# Minibinder variants against Actinobacillus pleuropneumoniae peptide deformylase

The target is peptide deformylase from Actinobacillus pleuropneumoniae serotype 7.

Target sequence: MSVLEVVLYPDEGLAKVCEPVAQVDDELNQFIDDMFDTMYEHEGIGLAAPQVGVLKRVITIDIEGDKTNQVVLINPEILESCGETGIEEGCLSIPGHRALVPRKEKVKVKALNRKGEEVIYEADGLFAICIQHEIDHLNGVLFVDHISALKRQRIKEKMQKLKKQIERAK

Starting binder sequence: SERERAGRELLDTWFDSQANLQVYLLAKQVGASPGVIAETRRRVEEAFRDFRRSRRAYRATRQ

Predicted complex (target, then binder):
Amino acid sequence: MSVLEVVLYPDEGLAKVCEPVAQVDDELNQFIDDMFDTMYEHEGIGLAAPQVGVLKRVITIDIEGDKTNQVVLINPEILESCGETGIEEGCLSIPGHRALVPRKEKVKVKALNRKGEEVIYEADGLFAICIQHEIDHLNGVLFVDHISALKRQRIKEKMQKLKKQIERAK
Amino acid sequence: SERERAGRELLDTWFDSQANLQVYLLAKQVGASPGVIAETRRRVEEAFRDFRRSRRAYRATRQ
């Protein structure tokens, strides 16, 4: 049981597409335990494996944060989606910025659980947004990839300035 | 509904906390001055206080 190191933007791994898990075994389940520990240490609602430098298609979610409803999605695939919603999203990987991200209001998701069993989630609301947000990480998509190229460039410029300001304040 | 409203507030405060946390982590990574680190830490603490309040409100709606 250990807290893993979180990968910071602009690490190239955050832009890569993760590989599927071939089998669910004890080693993977130990890694999933470490993902939960990492998620709780940072008081997160969800975590995707690439955020800790592992390019596997694994997601952990615990919306309420009290371990009463821990969700693990291995090799998740959105089968159906409908409706439109959105919220200003941010992420641990893009400091100090949030942008409105269009999301589907409802999603039907197929995945494996920790036992390697296929499960189907029919998610809406907060849970649907969390799932879509975390799946983006598995596909190398950051929330800025959902906005116009002009707005994305302006956020990139602001991030470069922020980095220089923080470095100068040494 | 109350649960839907509480859920949107929970997500909003979560995303805000993540954005603030990243600024603090970046300040530490680049070795920013103690004053910058203290200020960014304080903002993180405020954001997570709001997040924890929102999470408690969301939990209260599960019945």
């Amino acid at each position: 049981m250990s807290v893993l190191e979180v990968v910071l933007y602009p690490d190239e791994g955050l832009a890569k597409v993760c590989e599927p898990v071939a089998q669910v075994d004890d080693e993977l389940n130990q890694f999933i335990d470490d993902m939960f520990d990492t998620m709780y240490e940072h008081e997160g609602i969800g975590l995707a494996a690439p955020q800790v430098g592992v390019l596997k298609r694994v997601i952990t979610i615990d919306i309420e944060g009290d371990k009463t409803n821990q969700v693990v999605l291995i090799n998740p695939e959105i089968l159906e989606s409908c409706g439109e919603t959105g919220i200003e999203e941010g992420c641990l990987s893009i400091p100090g910025h949030r942008a409105l991200v269009p999301r589907k209001e409802k999603v039907k998701v197929k995945a494996l659980n920790r036992k390697g069993e296929e499960v189907i989630y029919e998610a809406d609301g907060l849970f649907a947004i969390c799932i879509q947000h975390e799946i983006d990480h598995l596909n190398g998509v950051l929330f800025v990839d959902h906005i116009s190229a002009l707005k994305r460039q302006r956020i990139k410029e602001k991030m470069q300035k922020l980095k220089k300001q923080i470095e100068r304040a040494k | 509904s109350e649960r839907e409203r509480a859920g949107r507030e929970l997500l909003d405060t979560w995303f805000d906390s993540q954005a603030n946390l990243q600024v603090y982590l970046l300040a530490k990574q680049v070795g920013a001055s103690p004053g910058v680190i203290a200020e960014t830490r304080r903002r993180v603490e405020e954001a997570f206080r709001d997040f924890r309040r929102s999470r408690r409100a969301y939990r209260a709606t599960r019945q």

All structures and binding outcomes here are computed predictions, with no affinity measurements behind them.

## Binder positions facing target Ile45, Glu64 and His133

Mutating binder leucine 10 to phenylalanine is predicted to weaken binding greatly. In the starting design, Leu10 lies on helix 1 against target Ile45, a pairing of two aliphatic side chains. The mutant cannot be placed reliably on the target, so it is only an inference that the rigid ring is too bulky here. The starting design remains the incumbent, the best design so far.

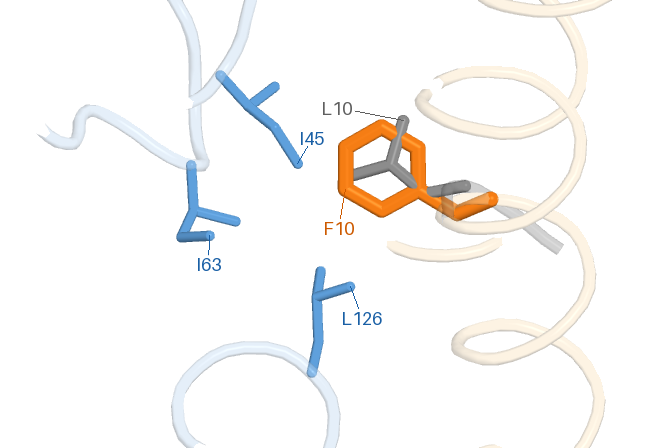
Binder leucine 10 to phenylalanine near target Ile45, Ile63 and Leu126, with the old side chain in gray, the new one in orange and target residues in blue. Only one of the repeated predictions is pictured each time, with dashes for its possible hydrogen bonds; the text counts only contacts that most of the models share.

On binder helix 2, arginine 55 to tyrosine comes out far behind in the prediction. Arg55 hydrogen bonds to the backbone of target Gly44, Asp62, Ile63 and Glu64, and also rests against Glu64. The mutant's binding mode is uncertain, but a tyrosine hydroxyl probably cannot replace the spread of donors on a guanidinium group.

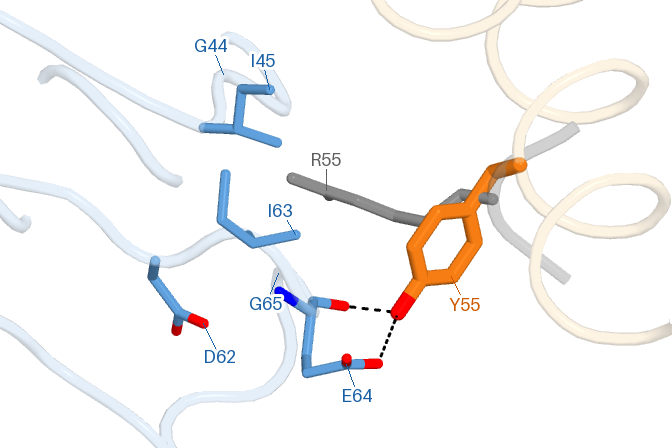
Binder arginine 55 to tyrosine, with target Gly44, Ile45 and Asp62 through Gly65.

Changing phenylalanine 15 to asparagine on binder helix 1 is strongly disfavored by the calculation. The Phe15 ring nestles among target Ile87, Glu89, Gly90 and His133. No dependable complex emerges for the mutant, whose small polar amide would presumably leave much of that surface uncovered.

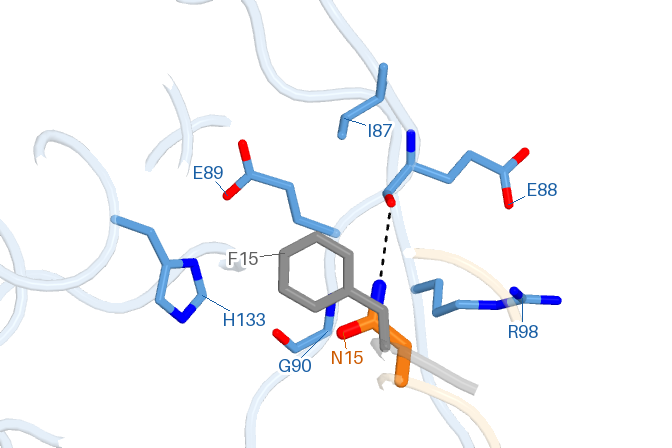
Binder phenylalanine 15 to asparagine, among target Ile87, Glu89, Gly90 and His133.

With binder aspartate 16 to serine and arginine 55 to lysine together, predicted affinity is lower. Asp16, on helix 1, only grazes target Arg98, whereas Arg55 is well engaged with the target backbone. Lysine keeps the charge but lacks arginine's flat, branched hydrogen-bonding end. That may matter, although the mutant's placement is unreliable and neither mutation is tested alone.

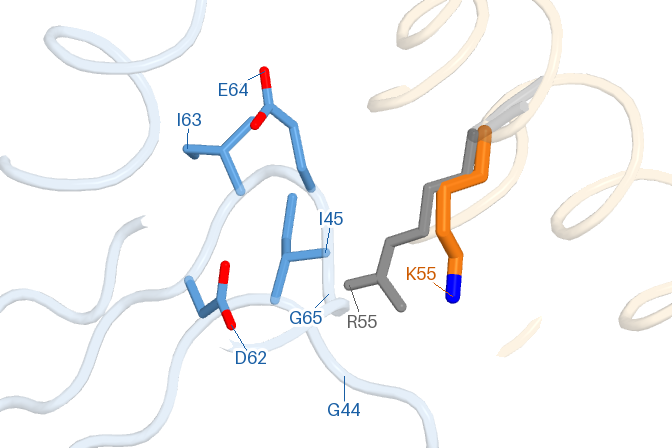
Binder arginine 55 to lysine, beside target Gly44, Asp62, Ile63 and Glu64.

Pairing binder valine 30 to glutamine with arginine 55 to phenylalanine is predicted to be highly deleterious. Val30, on helix 1, makes a hydrophobic contact with target Ile166 that a polar amide may suit less well, and a phenyl ring cannot donate the hydrogen bonds of Arg55. Either could contribute, and there is no trustworthy model of the complex to consult.

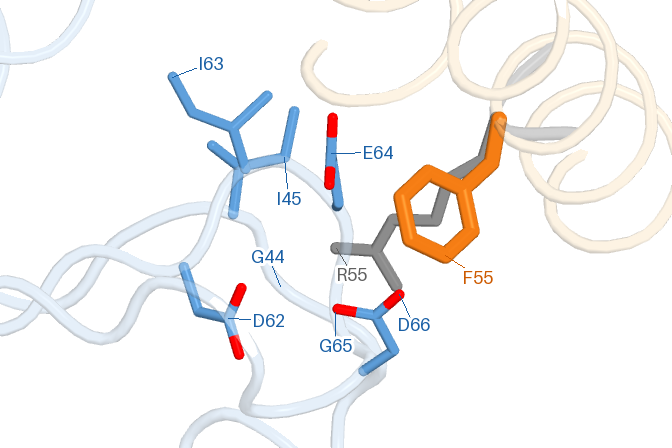
Binder arginine 55 to phenylalanine, superimposed on the earlier design's pose near target Gly44 and Asp62 through Asp66.

The mutant combining binder aspartate 16 to alanine and arginine 55 to leucine has much lower predicted affinity. It gives up a carboxylate near target Arg98 and offers only hydrocarbon to the backbone around target Glu64. Its bound arrangement is unresolved, but loss of the guanidinium is a plausible common thread among the position 55 mutants so far. The starting design is still the incumbent.

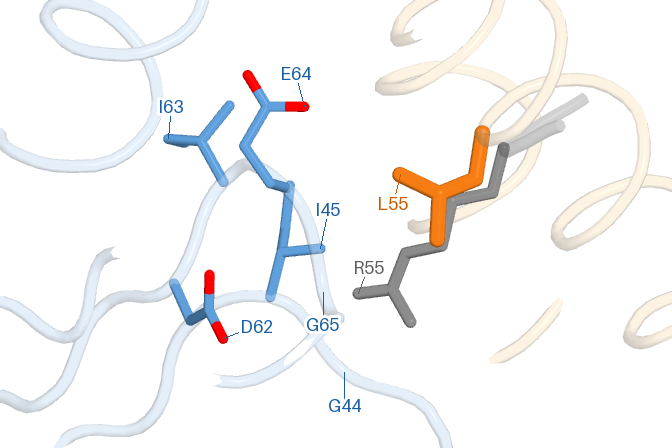
Binder arginine 55 to leucine, with target Gly44, Asp62, Ile63 and Glu64.

## Helix 1 beside target Pro95

Binder glutamine 22 to glycine, together with valine 23 to aspartate, is predicted to strengthen binding greatly. Gln22 presses against target Leu8, Leu92 and Pro95, while Gly22 only brushes the latter two. Asp23 keeps valine's contact with target Pro95 and adds a hydrogen bond to the backbone of target Gly96. Elsewhere, binder Arg55 loses its hydrogen bonds to target Asp62 and Ile63. Relief of crowding and the new hydrogen bond are both possible explanations, which this mutant alone cannot separate. It becomes the incumbent.

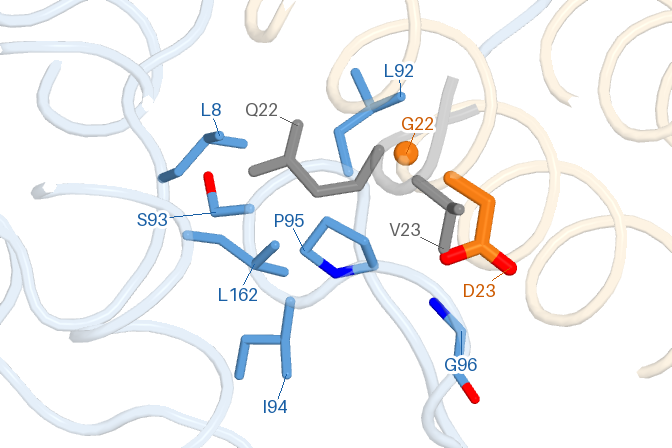
Binder glutamine 22 to glycine and valine 23 to aspartate, near target Leu8, Leu92, Pro95 and Gly96.

Returning binder aspartate 23 to valine comes out ahead in the prediction. The hydrogen bond to target Gly96 disappears and the contact with target Pro95 stays. A nonpolar side chain probably suits the proline ring better than a carboxylate, which is costly to strip of water. This new incumbent differs from the start only by glutamine 22 to glycine, so the large predicted gain can be assigned to glycine.

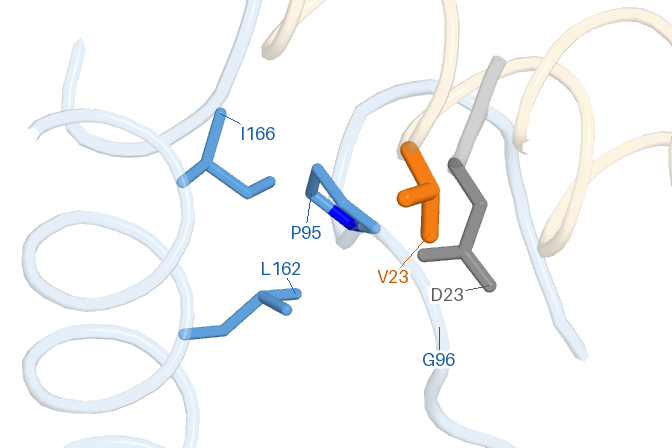
Binder aspartate 23 to valine, with target Pro95, Gly96, Leu162 and Ile166.

## The binder's tail at target Glu64

In the binder's C-terminal loop, arginine 62 to lysine is predicted to be neutral. Both side chains lie along target Glu64 and form a salt bridge with it, suggesting that either flexible cation serves. The incumbent keeps Arg62.

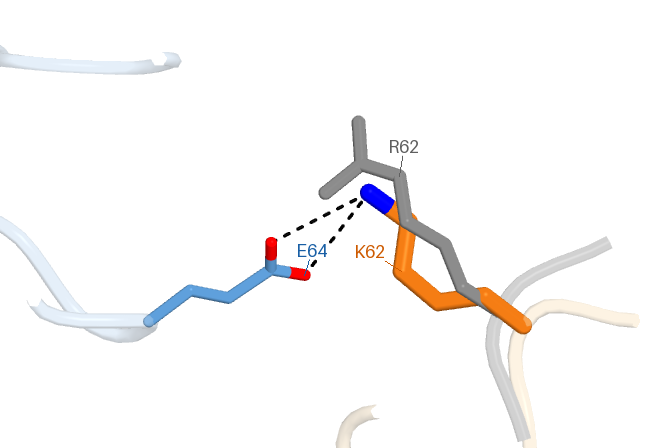
Binder arginine 62 to lysine, next to target Glu64.

## Helix 1 along target Thr85 to Arg98

Combining binder arginine 8 to tyrosine with glycine 22 to phenylalanine lowers predicted affinity sharply. Arg8 hydrogen bonds to the backbone of target Gly86, whereas Tyr8 bonds to target Thr85 and leans on Ile87. Phe22 reaches target Leu8, Leu92, Ser93 and Pro95. Some contacts appear elsewhere, but binder Trp14, Phe15 and Gln18 lose touch with target Gly46, Ile87 and Cys91, respectively. Bulk at position 22 may unseat the helix, though Tyr8 could share responsibility. Neither mutation is kept.

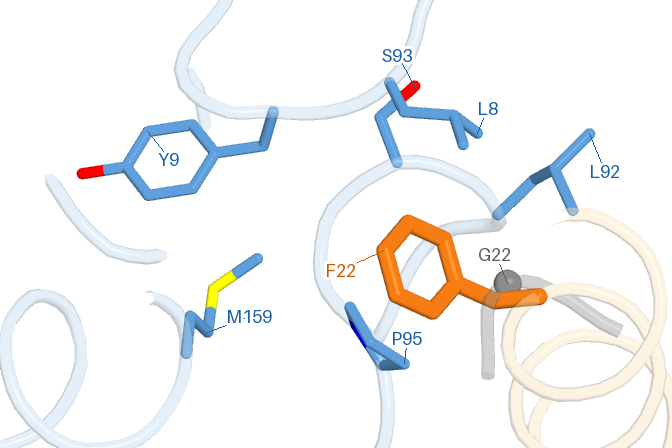
Binder glycine 22 to phenylalanine, among target Leu8, Leu92, Ser93 and Pro95.

Binder alanine 19 to proline leaves predicted affinity about the same. The backbone hydrogen bond and packing with target Gly96 persist, and the ring adds contacts with target Gly90 and His97. Binder Phe15 gains target Glu88 and Ile129 as neighbors, while a backbone hydrogen bond between binder Asp12 and target Arg98 is lost. The extra packing may be offset by that loss or by proline's usual cost within a helix. Ala19 stays.

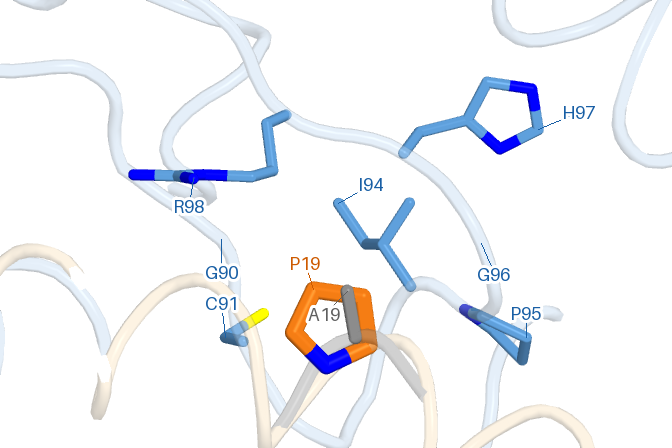
Binder alanine 19 to proline, near target Gly90, Gly96, His97 and Arg98.

## Both helices, around target Leu8, Glu43, Glu64 and Glu89

The calculation disfavors binder glutamine 29 to isoleucine combined with arginine 55 to methionine. On helix 1, Ile29 settles against target Leu8, which Gln29 scarcely reaches. Met55 packs against target Glu64, and that is also all Arg55 does in this incumbent's model, so lost hydrogen bonds are not an evident explanation here. Binder Leu10 parts from target Ile45, and binder Arg59 trades packing against target Glu64 for a salt bridge with Asp66. These shifts may contribute, but the cost cannot be pinned on either mutation, and both are dropped.

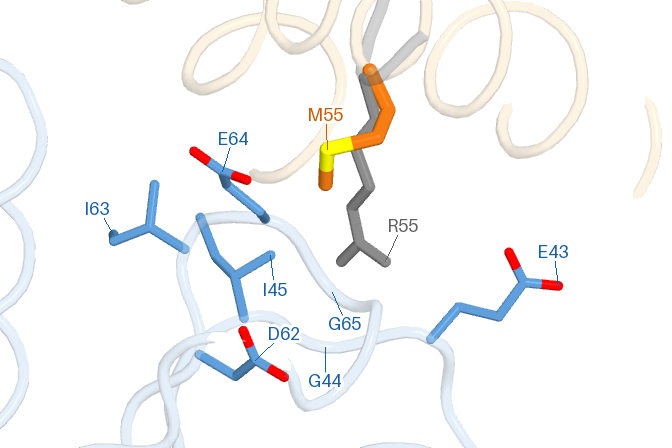
Binder arginine 55 to methionine, with target Glu43, Gly44 and Asp62 through Gly65.

Binder phenylalanine 15 to alanine plus arginine 52 to alanine is predicted to weaken binding severely. Ala15 touches target Glu89 and Arg98 but lacks the ring's contacts with Ile87, Gly90 and His133. On helix 2, Ala52 finds no lasting partner in place of the salt bridge to target Glu43. Binder Arg8, Asp12 and Trp14 also lose contacts, and renewed hydrogen bonds from binder Arg55 to the target backbone apparently do not compensate. Both truncations may matter, and the incumbent stands.

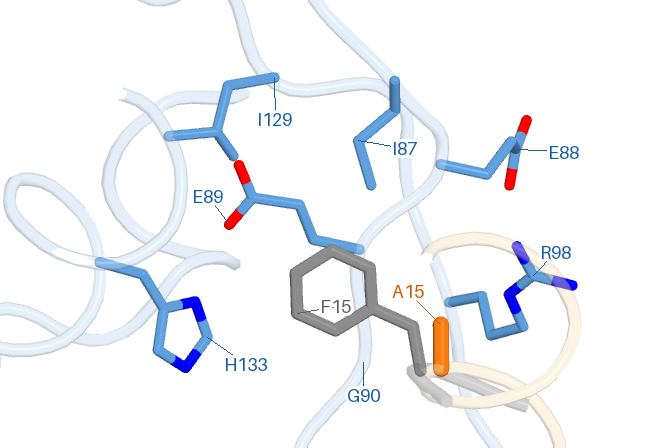
Binder phenylalanine 15 to alanine, among target Ile87, Glu89, Gly90, Arg98 and His133.

On its own, binder phenylalanine 15 to arginine comes out far behind in the prediction. The mutant has no well-defined position on the target. Since asparagine also fares badly here, the site formed by target Ile87, Glu89, Gly90 and His133 seems to prefer a broad nonpolar ring to a polar group, even one that might pair with the glutamate. Phe15 is retained.

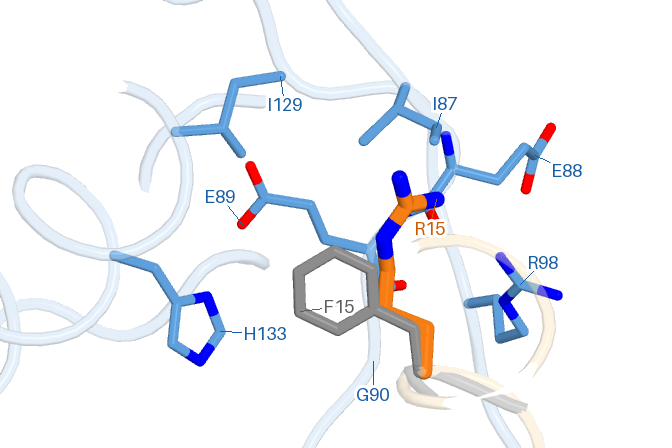
Binder phenylalanine 15 to arginine, overlaid on the earlier design's pose with target Ile87, Glu89, Gly90 and His133.

Mutating binder arginine 52 to lysine comes out about level in the prediction. Lysine preserves the salt bridge to target Glu43, which may be the main requirement at this position. That glutamate also gains a backbone hydrogen bond from binder Trp14 and a salt bridge with binder Arg55, without apparent benefit. The incumbent keeps Arg52.

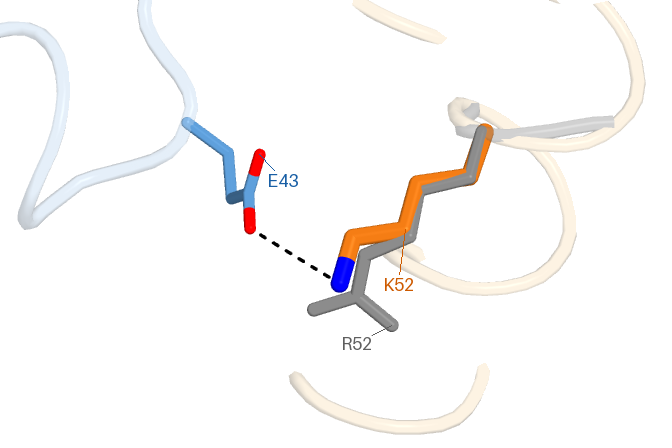
Binder arginine 52 to lysine, beside target Glu43.

Binder glycine 22 to isoleucine is predicted to be strongly deleterious. Ile22 contacts target Leu8, Leu92 and Pro95, as glutamine does, while binder Phe15 and Gln18 separate from target Ile87 and Cys91. The same losses occur in the Phe22 mutant, which supports the inference that a large side chain here props helix 1 away from its other partners. Gly22 stays.

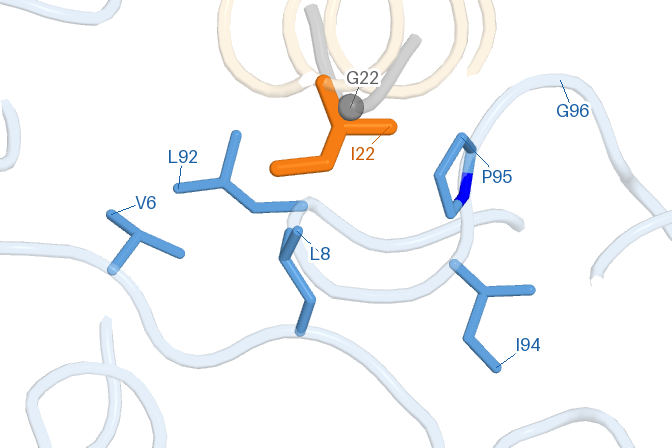
Binder glycine 22 to isoleucine, near target Leu8, Leu92 and Pro95.

On binder helix 2, phenylalanine 51 to valine is predicted to be beneficial. Phe51 touches target Glu43 and Ile45, and Val51 reaches only Glu43. However, new packing appears between binder Phe15 and target Ile129, binder Phe48 and target His42, and binder Arg52 and target Glu43. The smaller residue may let both helices settle more closely. This mutant becomes the incumbent.

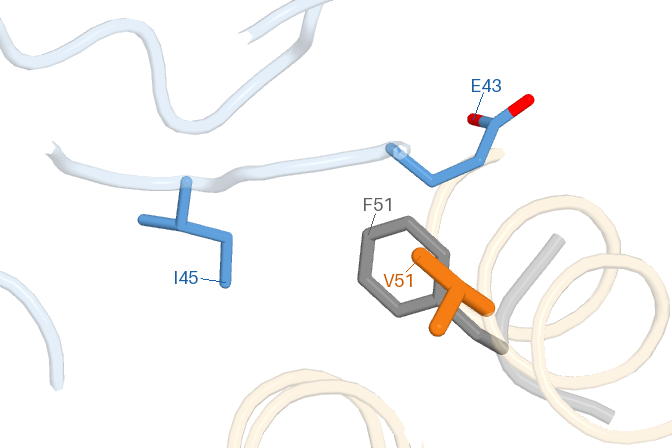
Binder phenylalanine 51 to valine, with target Glu43 and Ile45.

## The whole interface

The highest-ranked design carries glutamine 22 to glycine and phenylalanine 51 to valine. Its predicted affinity is far higher than that of the start, and its interface is modelled with confidence.

Final binder sequence: SERERAGRELLDTWFDSQANLGVYLLAKQVGASPGVIAETRRRVEEAFRDVRRSRRAYRATRQ

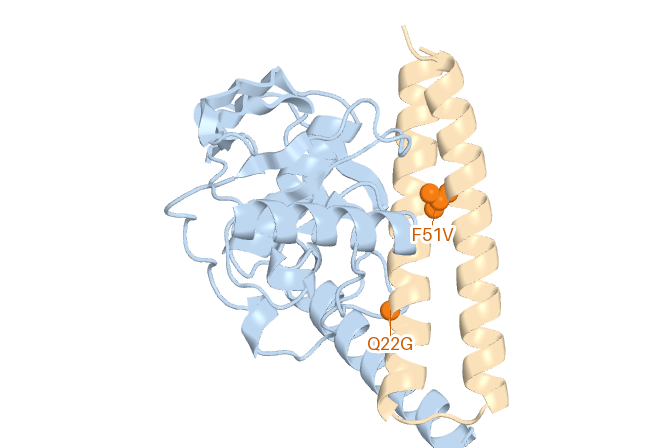
The final complex, with the target in pale blue, the binder in pale orange and the side chains that differ from the start as orange spheres.

The predictions favor a closely seated helix 1 with a nonpolar face. Binder Phe15 lies against target Ile87, Glu89, Gly90, Ile129 and His133, and every mutant lacking it falls far behind. Leucine is preferred to phenylalanine at binder position 10, by target Ile45, and valine to aspartate at position 23, by target Pro95. Binder Leu11 and Trp14 extend this face and Asp12 pairs with target Arg98, although these positions are not varied.

Toward the acidic surface around target Glu43 and Glu64, the favored designs present positive side chains. Arginine and lysine do about equally well at binder positions 52 and 62. Position 55 appears to call for arginine, which in the final model forms a salt bridge with target Glu43 and hydrogen bonds to the backbone of Gly44 and Ile63. Every mutant replacing it is disfavored, though only tyrosine is tested alone.

The calculation also favors reduced bulk in particular places: glycine at binder position 22 and valine over phenylalanine at 51. It argues against large side chains at 22, small or polar ones at 15 and giving up Arg55. Added contacts alone are a poor guide to predicted affinity, because a side chain that touches more of the target may keep its neighbors from fitting.